A tryptophan in a loop, with arginines and lysines nearby, marks the site studied here on a PPOX class F420-dependent oxidoreductase from the Terrabacteria group. All structures and binding outcomes were computed predictions, not measurements.

The target sequence was: MSNTIPETYRDLLDGAVVVTLVTLMPDNQPQATPVWASYDGTHIWVNTAKGRQKYKNMMERPKVTVLAVDPKNPYRYLEIRGEVQEVNEEQGLEHINSLSELYRGEPDYYRRNEAMRGKETRVVFKIKPTNVNASG

The starting 70-residue minibinder was: NFIDSLTPKEVEKIYTKMVDIYIASGNSKEVLQVFIELLKEALSETKNEEKKELLEDQIFLFEFYAIFDQ

The binder's first helix lay against target A115, M116 and K119, while its third ran past target N113, W36 and R52. Substituted residues below always belong to the binder.

The first design combined F60→W and I67→V in the third helix with Q70→V at the terminus. The old residues grazed target R104, P34 and the R52/K54 pair, respectively. Against the start, predicted binding was judged about equivalent. W60 rested on target R104, and V70 met W36 with backbone hydrogen bonds to R52 and R122, but these contacts brought no evident benefit and the substitutions were dropped.

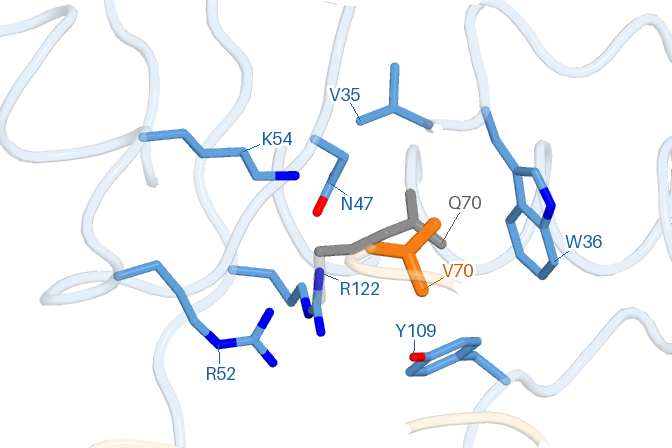
Q70→V, with the old side chain in gray, the new in orange, and target residues including W36, R52 and R122 in blue. These views use one predicted model apiece and draw its polar contacts as dashes; the text follows the consensus of the predictions, so the two can differ.

E41→K reversed a charge in the second helix, at a position without lasting target contact. Modelled engagement likely remained steady. K41 also made no contact, probably explaining the indifference despite small rearrangements elsewhere.

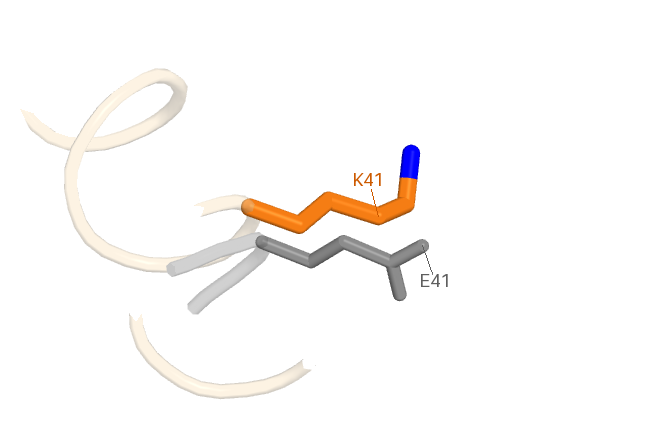
E41→K, with no target residue near enough to draw.

D69→Y replaced a third-helix aspartate that formed a salt bridge with target R52. The predicted effect on binding was negative. No reliable pose emerged, though the ring may have been too bulky for this position.

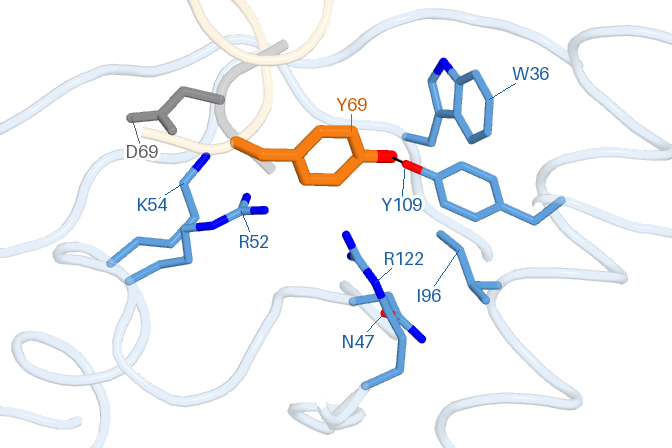
D69→Y among target W36, R52, K54 and Y109.

I23→E altered a first-helix residue resting against target M116 and K119. Compared with the start, its computed binding was far worse. The binder could not be placed with confidence; a carboxylate presumably suited the nonpolar methionine poorly, even with a lysine nearby.

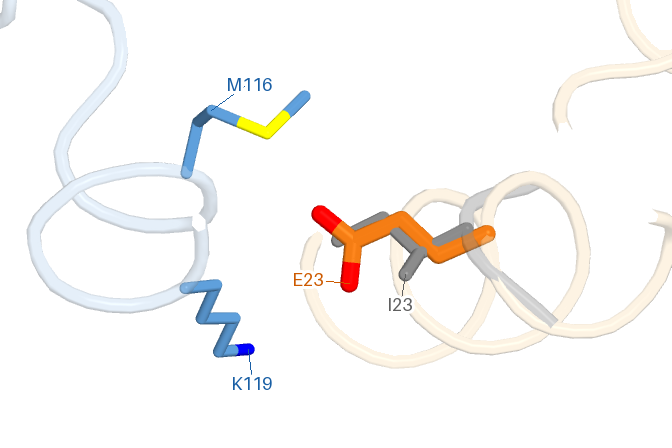
I23→E laid onto the earlier pose, beside target M116 and K119.

N27→E, L61→E and F68→I came together. Loop residue N27 had hydrogen-bonded to target R52, while in the third helix L61 met target N113 and F68 covered V18 and P34. Predicted engagement likely faded. The pose was uncertain, and no single substitution could be blamed.

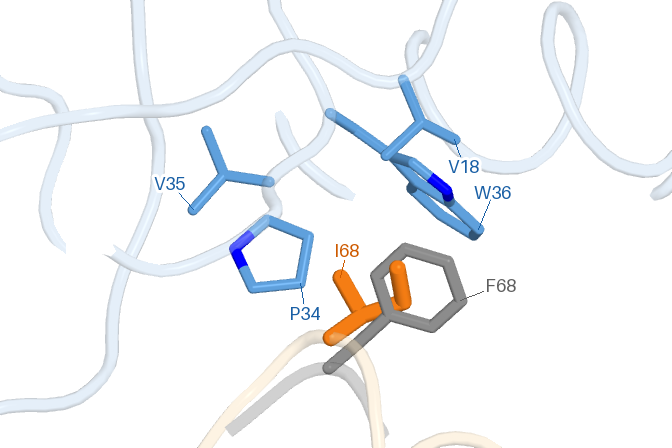
F68→I near target V18, P34, V35 and W36.

D57→E, F60→Y and Y65→E all fell in the third helix. D57 and F60 had brushed target R112 and R104, respectively, and Y65 had hydrogen-bonded to target N113 and leaned on M116. The computed effect was positive, making this the best design so far. E57 formed a salt bridge with target R112 and E65 another with R52, while Y60 found no stable partner. Binder Q70 gained contacts as Y15, T16 and N27 lost some. Pairing acids with arginines plausibly helped, although no substitution was isolated.

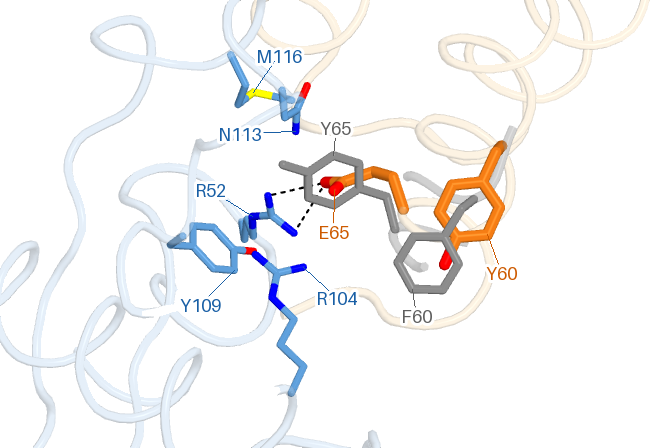
Y65→E and F60→Y with target R52, R104, N113 and M116.

On this new background, Y22→I replaced a first-helix ring lying on target M116. Binding was predicted to be about equivalent, and tyrosine stayed. I22 lost the contact, suggesting that it was dispensable while binder V19 and I23 covered the same methionine.

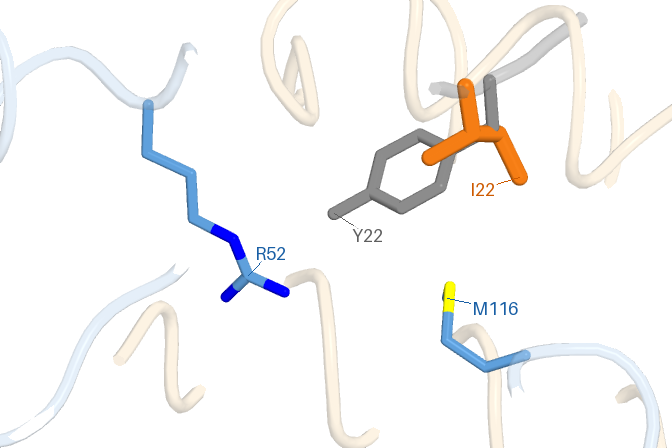
Y22→I near target R52 and M116.

Q70→R changed the terminal glutamine, which now lay against target W36, hydrogen-bonded to its backbone, and used its own backbone to bond with target R52 and R122. Engagement likely weakened in the model. R70 only skimmed target R52, Q53 and K54, perhaps because a long cation fitted badly in basic surroundings.

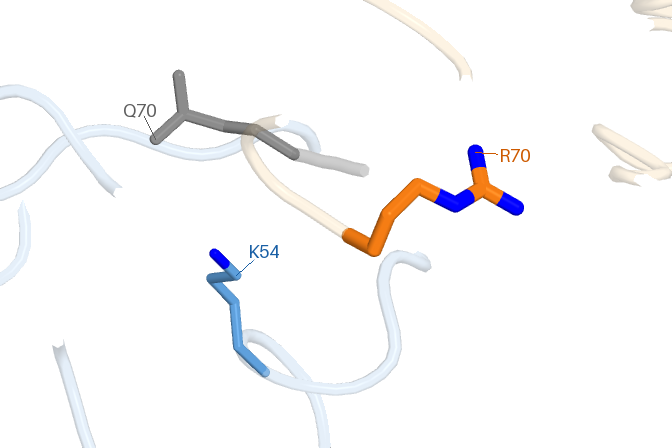
Q70→R near target K54, with the old binder laid onto the new pose.

Q70→E exchanged the same amide beside target W36 for an acid. The predicted effect was strongly negative. E70 merely grazed target R52 and K54. Binder F68 lost contact with target W36 as F64 gained it, and binder E65 approached the like-charged target E120. Since both charges fared poorly, neutrality may have mattered here; glutamate also cannot donate glutamine's hydrogen bond.

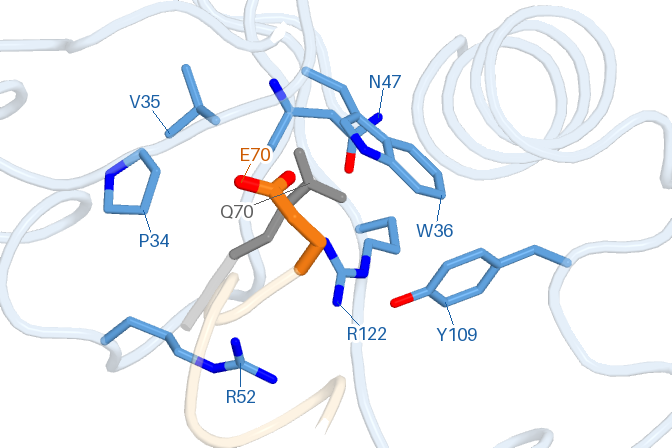
Q70→E among target V35, W36, R52 and R122.

V19→K, G26→A and Q70→I changed, respectively, a first-helix contact with target A115 and M116, a loop glycine grazing target G51, and the glutamine on target W36. Against the best design so far, predicted binding was far worse. Without a dependable pose the cause stayed unclear, though a lysine on a nonpolar patch was one candidate.

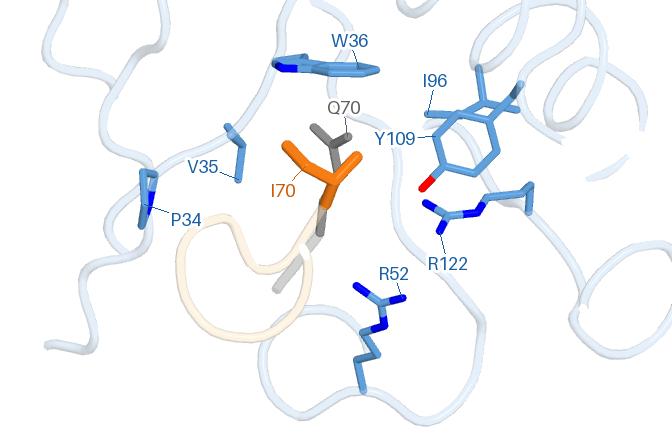
Q70→I among target P34, W36, R52 and R122.

D69→V removed the aspartate that paired with target R52 and made a backbone hydrogen bond to K54. Modelled engagement likely intensified greatly, and the substitution was carried forward. V69 itself only brushed target R52, Q53 and K54, and binder Q70 released target W36. However, binder F64 settled on target W36 and Y109, and binder Y15 regained a hydrogen bond to target N113. Compact valine, unlike the tyrosine tried earlier, may have let the helix seat better.

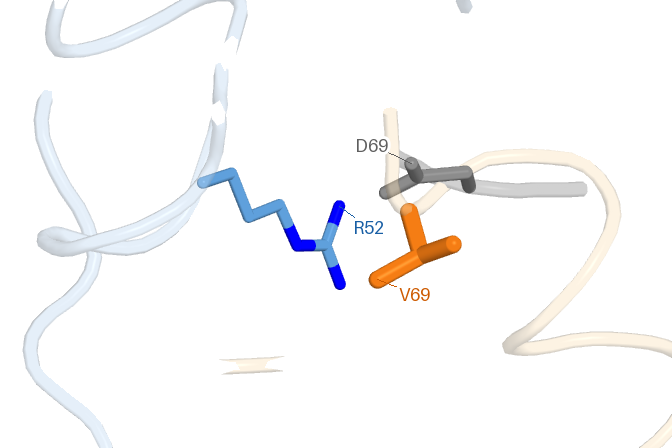
D69→V beside target R52.

Y22→G, E57→M and L61→Q replaced the partners of target M116, R112 and N113, respectively. The computed effect was sharply negative. No trustworthy pose resulted; losing a salt bridge and placing flexible glycine in a helix could both have contributed.

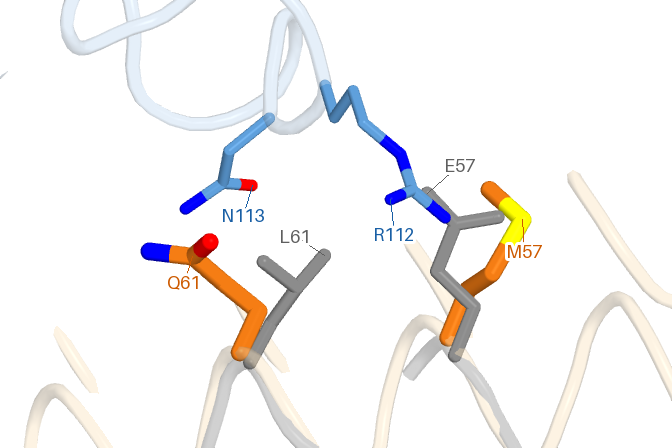
L61→Q and E57→M laid onto the earlier pose, beside target R112 and N113.

F62→L altered a third-helix residue with no persistent target contact. Its predicted binding was judged comparable, and phenylalanine was retained. Leucine likewise found no partner, consistent with a position outside the interface.

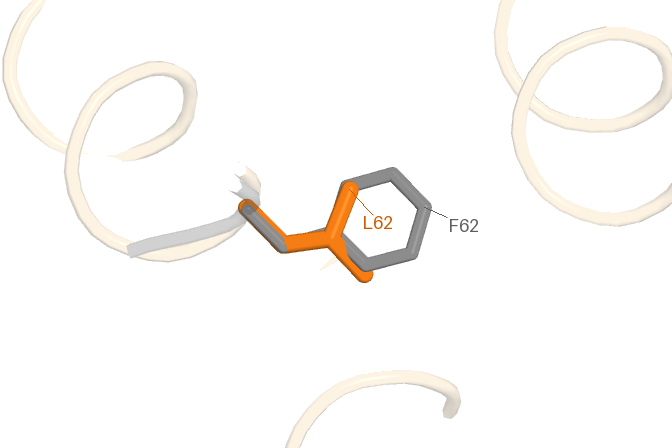
F62→L, with no target residue within drawing distance.

E57→R, I67→W and Q70→M involved the salt bridge to target R112, a glancing contact with target P34, and backbone hydrogen bonds to target Q53 and K54. Predicted engagement likely fell steeply. The pose was unresolved, so repulsion between binder R57 and target R112 remained only a possible cause.

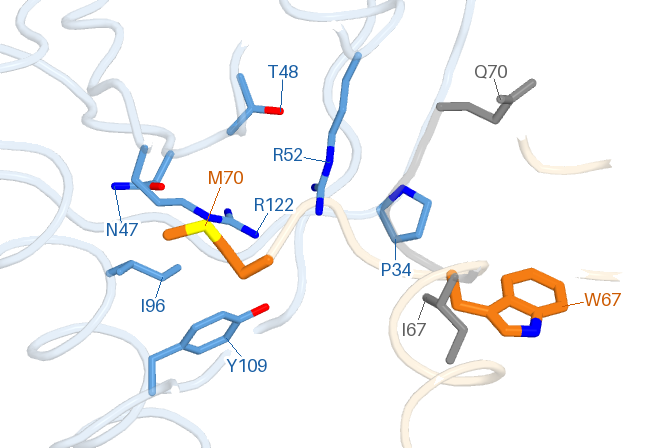
Q70→M and I67→W laid onto the earlier pose, near target P34, R52 and R122.

L61→A shortened the third-helix side chain resting on target N113. The predicted effect was positive, and this became the best design so far. A61 kept that contact, while binder Y60 now lay against target R112. The smaller side chain probably allowed a closer fit while still favoring a helix.

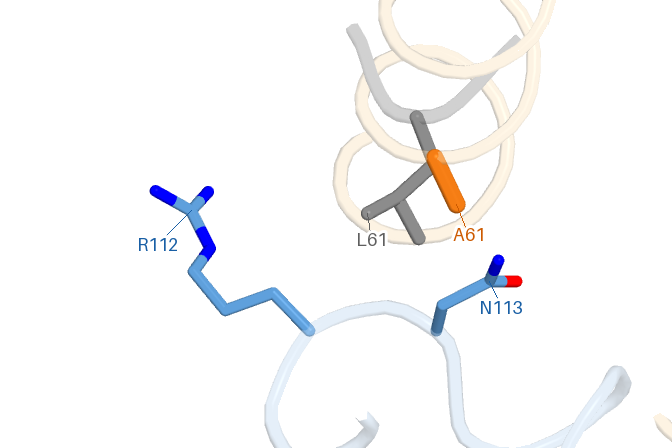
L61→A beside target R112 and N113.

I23→Y, F64→H and F68→I changed three hydrophobic contacts: I23 with target M116 and K119, F64 with W36 and Y109, and F68 with P34, V35 and W36. Computed binding was far worse than for the best design so far. No pose was credible, possibly because several close-fitting side chains were reshaped at once.

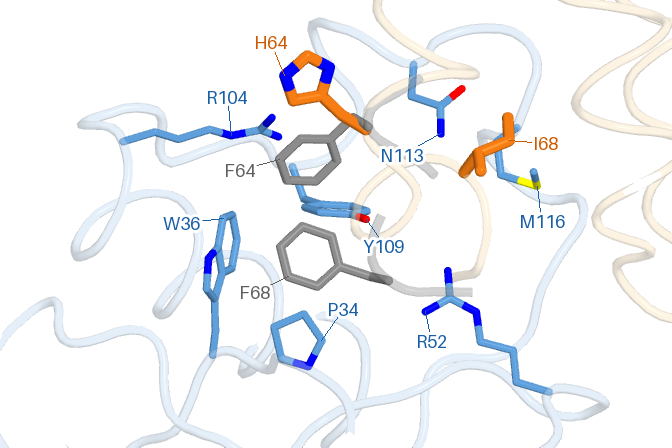
F68→I and F64→H laid onto the earlier pose, near target P34, W36 and Y109.

G26→S, A61→G and F68→M altered the residues facing target G51, N113 and the P34 to W36 stretch, respectively. Modelled engagement likely faded markedly. S26 had no lasting contact, G61 only skimmed target R112 and N113, and M68 held W36 but not P34 or V35. Thinner packing along the third helix may have been responsible.

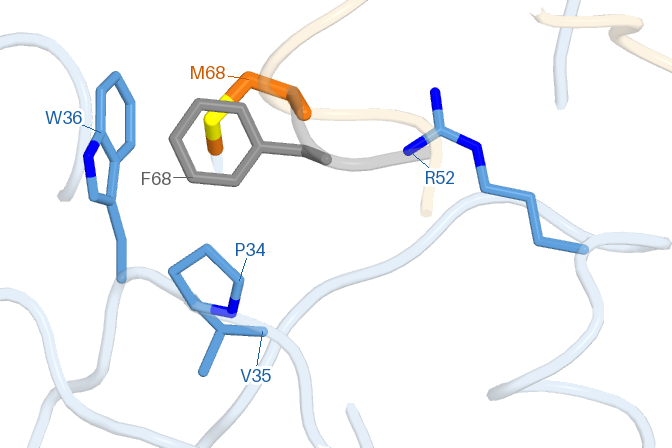
F68→M with target P34, V35, W36 and R52.

Y15→F, A61→V and F68→L changed the first-helix tyrosine on target A115, the alanine on N113, and the ring spanning P34 to W36. The predicted effect was strongly negative. F15 scarcely reached its partner, V61 kept its contact, and L68 retained only a backbone hydrogen bond to target K54. Loss of the ring at 68 was a plausible cause, though not isolated.

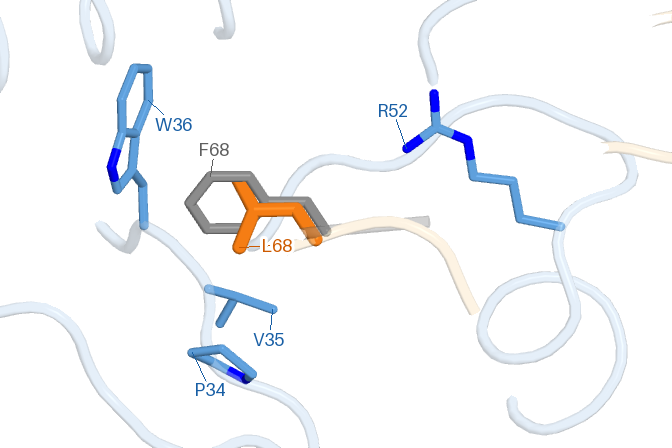
F68→L with target P34, V35, W36 and R52.

Y22→R, F64→E and E65→D replaced the tyrosine on target M116, the ring on W36 and Y109, and the acid paired with R52. Binding was predicted to be far worse. R22 still met target M116 but approached the like-charged R52, and D65 lost the salt bridge. E64 paired with target R104, which apparently could not offset these changes and the lost aromatic packing.

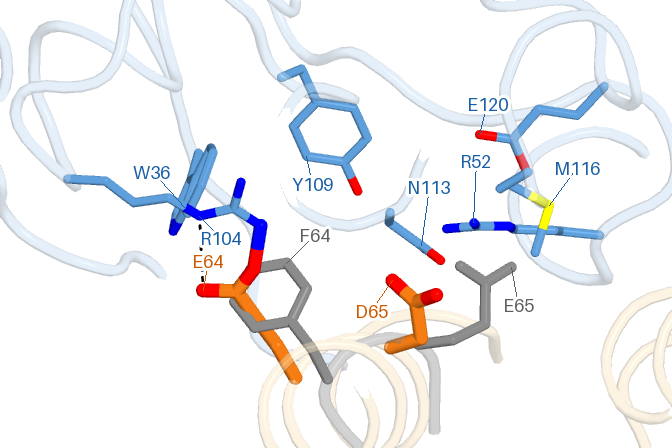
E65→D and F64→E among target W36, R52, R104 and Y109.

The best design overall carried D57→E, F60→Y, L61→A, Y65→E and D69→V. It was predicted to bind far better than the start, with a confidently modelled interface.

Its sequence was: NFIDSLTPKEVEKIYTKMVDIYIASGNSKEVLQVFIELLKEALSETKNEEKKELLEEQIYAFEFEAIFVQ

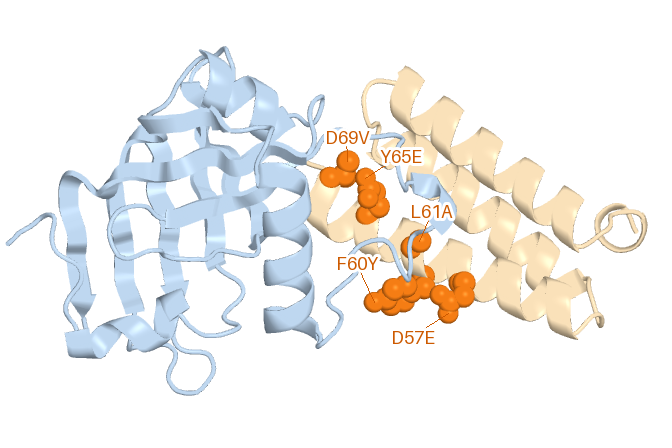
The final complex, with the target pale blue, the binder pale orange, and side chains differing from the start as orange spheres.

The predictions favored a binder with two hydrophobic patches bordered by acids. In the third helix, F64 covered target W36 and Y109, and F68 covered target P34 to W36; every design replacing either ring fared worse, although always alongside other substitutions. In the first helix, nonpolar V19 and I23 covered target M116. Binder D20, E57 and E65 paired with target K119, R112 and R52, respectively, and at 57 and 65 only glutamate, not the shorter aspartate, formed the bridge.

Single substitutions favored compact side chains, alanine at 61 and valine at 69, the latter even at the cost of a salt bridge, while positions 22, 41 and 62 tolerated the individual changes tried. The predictions argued against an acid at 23, a bulky ring at 69, and either charge in place of glutamine at 70.